User: The target is a DUF306 domain-containing protein from Alphaproteobacteria.

Target sequence: MQATRGSIQFLGRLSGAGELACDGEPMGHATFEIDGFRARTGEVVGSGEIRMTPAELDRAFGRTNLTLTTDEGRVLAVRFSGKRHNASENAAHADITGDLPAAKHWRR

Starting nanobody, numbered sequentially: QVQLVESGGGLVQAGGTLKLSCAASGSTDDIYKMAWYRQAPGKQRELVASIFSDGYALYADSVKGRFTISKDNAENTLYLRMNSLKPEDTAVYYCKAYTFLRLRSTSYWGQGTQVTVSS

A model of the two together, with the target as the first chain:
């Protein structure tokens, strides 16, 4: 396995389902696929796709205090990034932090 | 910024083969993953296959064993070889690139190429 981005190490992927909330207010059920990275400072961070209904994504997009509680009990911080391609789409890209697996526990 | 240009779509008989290409240009050193998506009329855009910068590839169940994703890193070109094509593979196929830089991620889409599989 060979890293191609200098000091940032790709760790693997985390997928599953959970519930998205903003400041404790339910936003909806989500599925996700998150790519994990180890930053130069040693932090584990994620980048991935959050899938929800289009209406739920519209409510959540642009909010700053989003959390995703996975079915396995992880509490992740979610920040949607970029622009939505089409308002009818059921997926959006996000940066993920919070209770991600430790670097050695990721699976490809 | 990353620009993506797809090519290779067209009309093919069921059981046939096509090879799609996606040329990437711009800030390509930040790309850690590329993917093919497809969208049939009235349906959501769906993941077909993805490949990480280290060559690890993943496929949707509906295309496993029939489609092969690959990337030529020297040419920054993503490929999708589609064998045993079926009418249900008819869709616009989109290339997507994922970048990660300075703890920030984003992605870029191509404009798409039409694949039509006739029975």
């Amino acid at each position: 396995m060979q890293a191609t981005r200098g000091s940032i190490q790709f760790l693997g992927r985390l997928s599953g389902a959970g519930e998205l909330a903003c400041d404790g207010e339910p936003m909806g059920h989500a599925t996700f696929e998150i790519d994990g990275f180890r930053a130069r400072t040693g932090e584990v961070v994620g980048s991935g796709e959050i899938r929800m209904t289009p209406a739920e994504l519209d409510r959540a997009f642009g909010r700053t205090n989003l959390t995703l509680t996975t079915d396995e009990g992880r509490v992740l911080a979610v920040r949607f990034s970029g622009k939505r391609h089409n308002a009818s789409e059921n997926a959006a890209h996000a940066d993920i932090t919070g209770d991600l697996p430790a670097a050695k526990h990721w699976r490809r | 910024q990353v620009q993506l240009v797809e090519s290779g779509g067209g009309l093919v008989q069921a059981g046939g083969t096509l090879k799609l290409s996606c040329a990437a240009s711009g800030s390509t050193d930040d790309i850690y993953k590329m993917a093919w998506y497809r969208q049939a009329p009235g349906k959501q855009r769906e993941l077909v296959a993805s490949i990480f910068s280290d060559g690890y590839a993943l496929y949707a169940d509906s295309v496993k064993g029939r489609f092969t994703i690959s990337k030529d890193n020297a040419e920054n070109t993503l490929y999708l070889r589609m064998n045993s094509l079926k009418p249900e593979d008819t869709a616009v196929y989109y290339c997507k690139a994922y970048t990660f830089l300075r703890l920030r991620s984003t992605s870029y889409w191509g404009q798409g190429t039409q694949v039509t599989v006739s029975s």

Advisor: All structures and binding outcomes here are computed predictions, not measurements.

User: The first step edits the binder's CDR3 with F100H and L103Y. Phe100 lies against target Ile8, Phe37 and Val45, while Leu103 grazes Ala39, Glu43 and Val45. What happens?

Advisor: The pair ranks level with the starting design, which remains the parent. His100 retains target Phe37 and Val45, and Tyr103 meets Glu43, so similar packing may suffice.

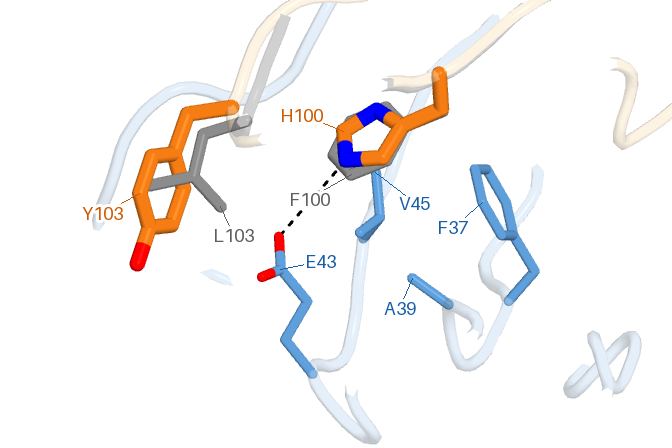
F100H and L103Y beside target Phe37, Glu43 and Val45, with old side chains gray, new ones orange and target residues blue. Here and below, any dashes link polar atoms that lie close in one sampled model; the discussion ignores those that don't recur across predictions.

User: What about D30Q with S105Q? Asp30 in CDR1 has no lasting contact; Ser105 in CDR3 hydrogen-bonds to target Ser47, Ser81, His93 and Asp95.

Advisor: This underperforms in silico, and no reliable pose emerges. Glutamine may be too long for serine's polar niche, though neither edit is isolated.

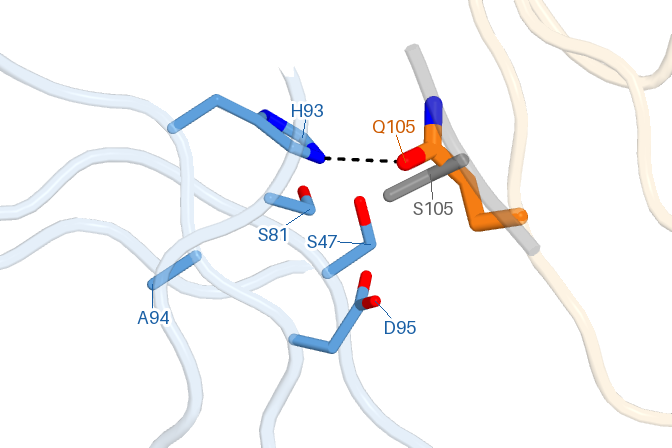
S105Q near target Ser47, His93 and Asp95.

User: And S105D at that same serine, with K33R in CDR1, where lysine forms a salt bridge with target Asp35?

Advisor: It also ranks worse, with an uncertain pose. Asp105 could repel target Asp95, but Arg33 may contribute.

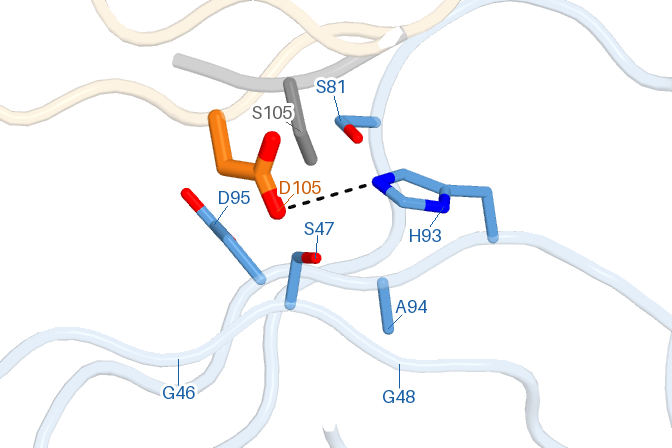
S105D beside target Ser47, His93 and Asp95.

User: L58N changes a CDR2 leucine resting against target Arg13. How does it fare?

Advisor: It outperforms the parent by a wide margin in silico and replaces it. Asn58 only brushes Arg13, but the binder's Phe52 gains target Phe37, Asp54 bonds to the target's Phe10 backbone, and Tyr98 reaches target His93. A polar residue beside the charged arginine may let the neighbors settle better.

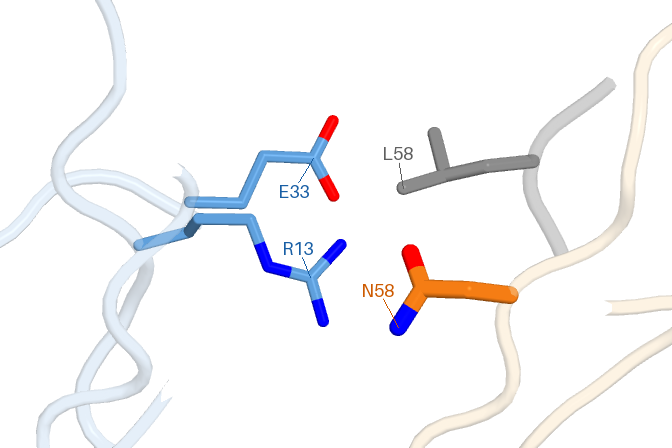
L58N near target Arg13 and Glu33.

User: Next come D54S and F100M. Asp54 in CDR2 has that backbone bond and a salt bridge to target Arg108; Phe100 touches target Phe37 and Val45.

Advisor: The ranking hardly moves, so the parent stays. Ser54 loses its contacts, Met100 holds target Phe37, and the pose shifts. New hydrogen bonds from the binder's Tyr32 to target Asp35 and Ser47 may compensate.

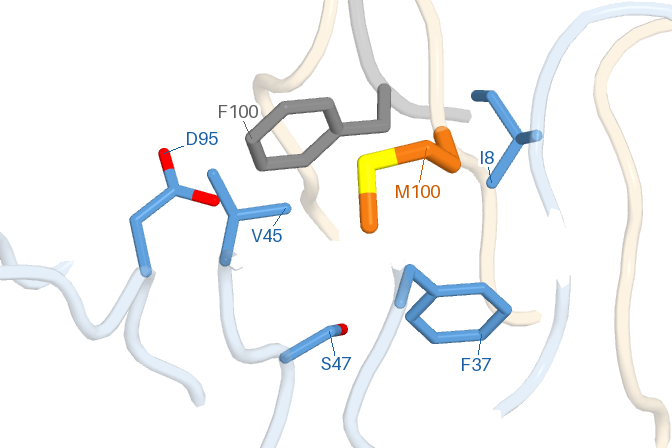
F100M among target Ile8, Phe37 and Val45.

User: What does F52V do? This CDR2 ring contacts target Phe10, Asp35 and Phe37.

Advisor: The variant ranks worse. Val52 reaches only Phe10 and the binder shifts, suggesting that valine is too small to span the target's two aromatic rings.

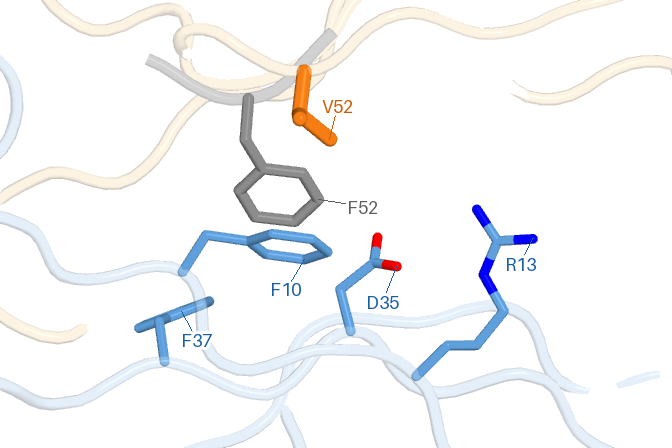
F52V facing target Phe10, Asp35 and Phe37.

User: How about L103R, where leucine skims target Val45, Arg79 and Asp95?

Advisor: It ties with the parent and is set aside. Arg103 forms a salt bridge with target Glu43 and a backbone hydrogen bond to Arg79, yet these bring no evident benefit.

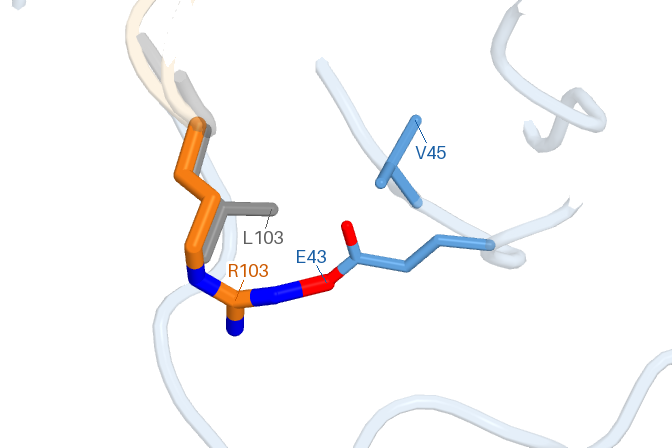
L103R beside target Glu43 and Val45.

User: Suppose F100G comes with R104A? Phe100 covers target Phe37 and Val45, and CDR3's Arg104 leans on target Arg79 despite their like charges.

Advisor: The ranking is far worse, and the pose cannot be trusted. Both edits remove packing surface and glycine may loosen the loop, but their effects are inseparable.

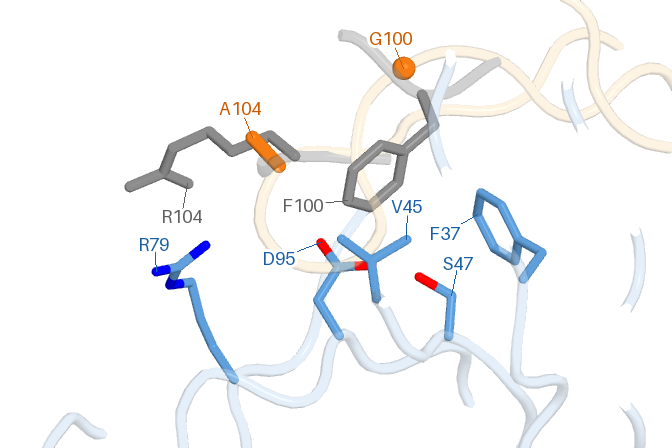
F100G and R104A laid onto the parent's pose, near target Phe37, Val45 and Arg79.

User: And Y32Q, replacing the CDR1 tyrosine against target Ile8 and Phe37?

Advisor: It underperforms badly in silico, without a dependable pose. This particular parent seems to rely on the ring, though no new contacts are available to show why.

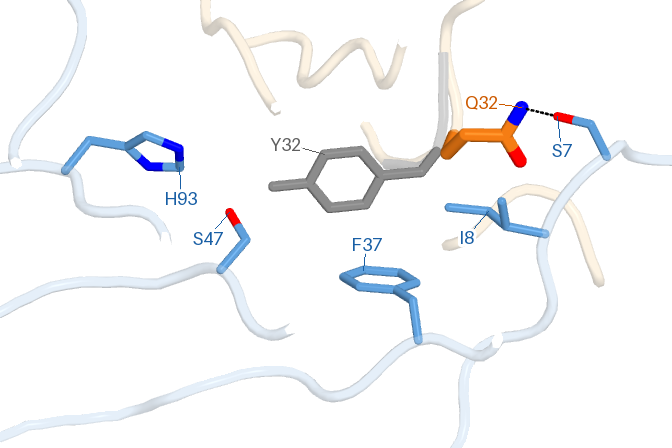
Y32Q near target Ile8, Phe37 and Ser47.

User: What of Y56D with R104Q? Tyr56 in CDR2 lies against target Phe10 and Arg108, and Arg104 against target Arg79.

Advisor: Together they rank much worse. Asp56 forms salt bridges with target Arg13 and Arg108, and Gln104 still touches Arg79. However, the binder's Phe52 loses target Phe37 and Asp54 loses its backbone bond. Those losses may outweigh the charge pairing, but neither edit can be singled out.

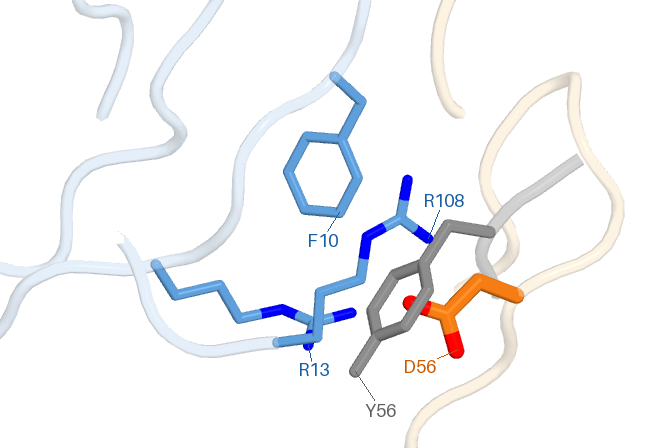
Y56D among target Phe10, Arg13 and Arg108.

User: Now L103R returns alongside S107L in CDR3. Leu103 makes only glancing contact, and Ser107 has no steady partner.

Advisor: This outperforms the parent in silico, and both edits carry forward. Leu107 nestles against target Gly82 and His93, while Arg103 just brushes Glu43 and Asp95. Since L103R alone is neutral, leucine's added packing probably helps, alone or in combination.

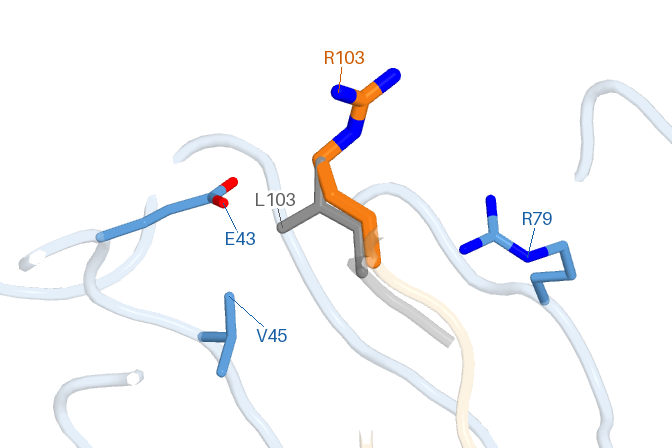
L103R near target Glu43, Val45 and Arg79.

User: What about Y56D with Y98F? Tyr56 still touches target Phe10 and Arg108; Tyr98 in CDR3 meets target His93.

Advisor: There is no real change in rank, and neither is kept. Asp56 touches Phe10 and Phe98 retains His93, so Tyr98's hydroxyl appears dispensable here. Tolerance of Asp56 casts suspicion on the earlier R104Q, although the parent differs.

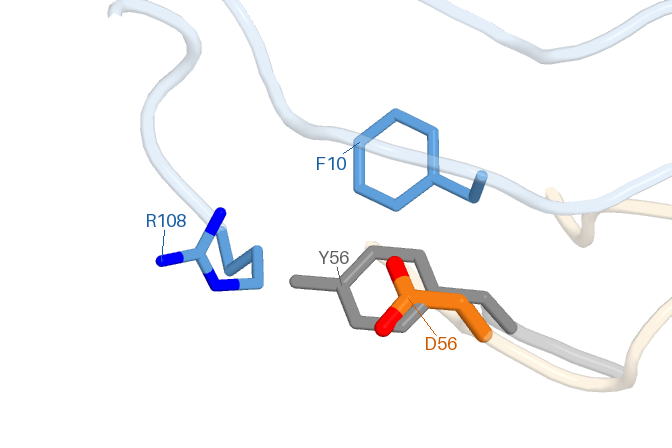
Y56D beside target Phe10 and Arg108.

User: How do Y32R and L107I compare? Tyr32 contacts target Ile8, Phe37 and Ser47, and Leu107 contacts target Gly82 and His93.

Advisor: They rank about even, leaving the parent in place. Arg32 retains Ile8 and Phe37, perhaps through its long hydrocarbon stem, and Ile107 retains His93.

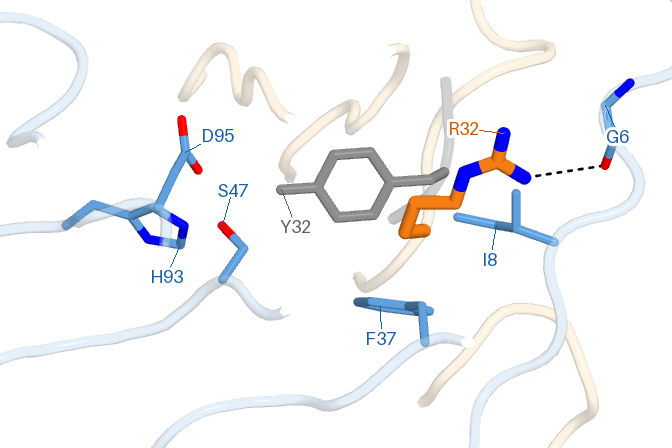
Y32R near target Ile8, Phe37 and Ser47.

User: And Y32Q with F100L? Tyr32 has those same contacts, including a hydrogen bond to target Ser47; Phe100 covers target Phe37, Ala39 and Val45.

Advisor: The combination ranks better and becomes the parent. Gln32 holds target Ile8 and Phe37, while Leu100 meets Phe37 and Ser47. The binder's Lys33 also closes on target Asp35, and framework Tyr37 on target Glu49. Given Y32Q's earlier drop, glutamine probably depends on its surroundings, whether Leu100 or the inherited Arg103 and Leu107.

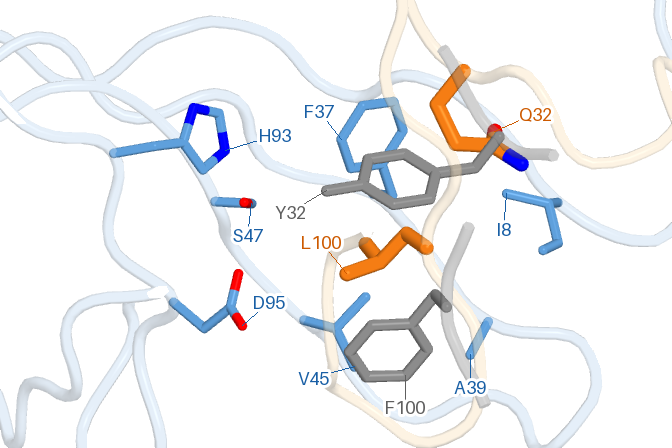
F100L and Y32Q around target Ile8, Phe37 and Ser47.

User: What follows from D54F and Y56Q? Both old residues touch target Phe10; Asp54 pairs with target Arg108, and Tyr56 rests against it.

Advisor: The variant underperforms in silico. Phe54 keeps Phe10 and Gln56 hydrogen-bonds to Arg108, but the salt bridge disappears, as do two CDR3 hydrogen bonds. Both positions tolerate other replacements, so the cost may lie in this particular combination.

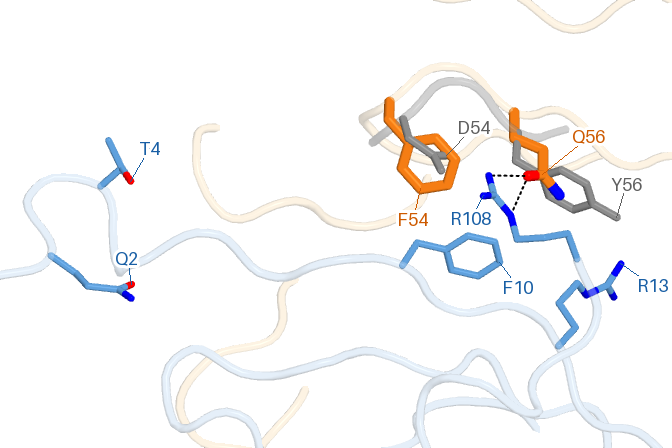
D54F and Y56Q near target Phe10, Arg13 and Arg108.

User: Consider Y98D with R104K. Tyr98 now lies against target Phe37, Ser47 and His93, hydrogen-bonding to Asp35 and the Ser47 backbone. Arg104 still meets target Arg79.

Advisor: These rank far worse. Asp98 only grazes His93, and Lys104 scarcely reaches Arg79 or Asp95. Swapping a ring for an acid near target Asp35 is plausibly costly, though lysine may contribute.

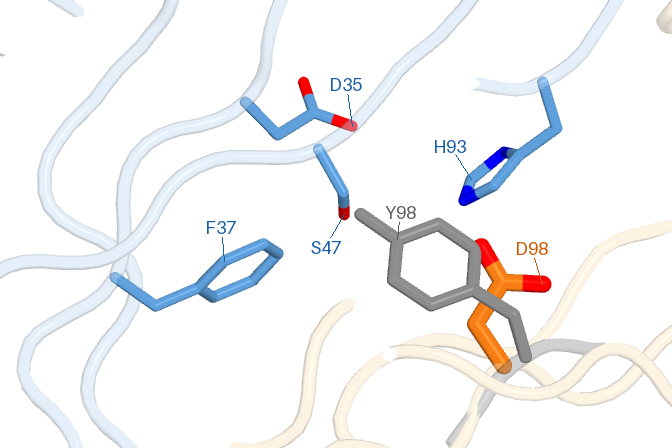
Y98D among target Asp35, Phe37, Ser47 and His93.

User: And Y98G alone, at that same well-connected tyrosine?

Advisor: It underperforms heavily in silico. Gly98 makes no lasting contact, and the binder's Lys96 loses its hydrogen bond to target His93. With phenylalanine tolerated earlier, the ring is probably what matters.

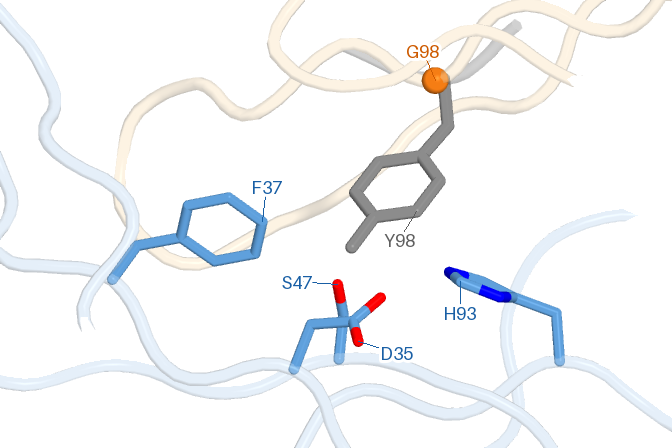
Y98G facing target Asp35, Phe37, Ser47 and His93.

User: Which design is best overall?

Advisor: The one carrying Y32Q, L58N, F100L, L103R and S107L ranks far better than the start, with a confidently predicted interface.

Its sequence: QVQLVESGGGLVQAGGTLKLSCAASGSTDDIQKMAWYRQAPGKQRELVASIFSDGYANYADSVKGRFTISKDNAENTLYLRMNSLKPEDTAVYYCKAYTLLRRRSTLYWGQGTQVTVSS

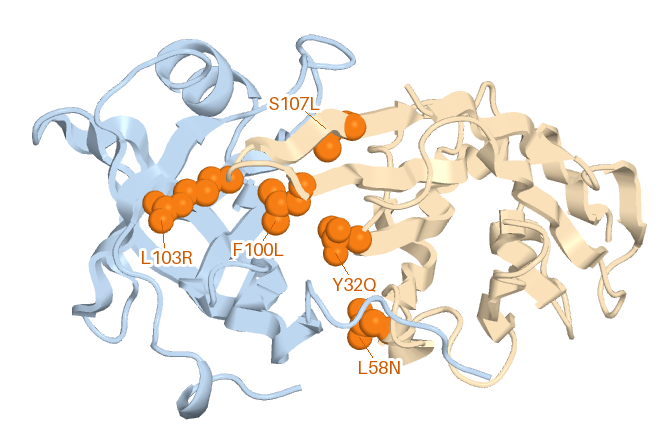
The final complex, with the target pale blue, the binder pale orange and changed side chains as orange spheres.

User: What does this target want from a binder?

Advisor: The predictions favor aromatic rings at binder positions 52 and 98, covering target Phe10, Phe37 and His93. They also favor Asn58 beside target Arg13 and a hydrophobic residue at 107 against His93. Position 100 accepts several sizeable side chains against target Phe37, while glutamine at 32 suits only some backgrounds.

Around this core, the modelled binder's Lys33, Arg45, Lys96 and Arg103 pair with target Asp35, Glu89, Glu49 and Glu43, respectively, and its Asp54 with target Arg108. Extra salt bridges alone do not ensure a better ranking.

The predictions argue against shrinking Phe52 or removing the ring at 98. They tentatively favor keeping the small, polar Ser105 by target Asp95 and the long Arg104 by target Arg79: every replacement ranks worse, but always alongside another edit.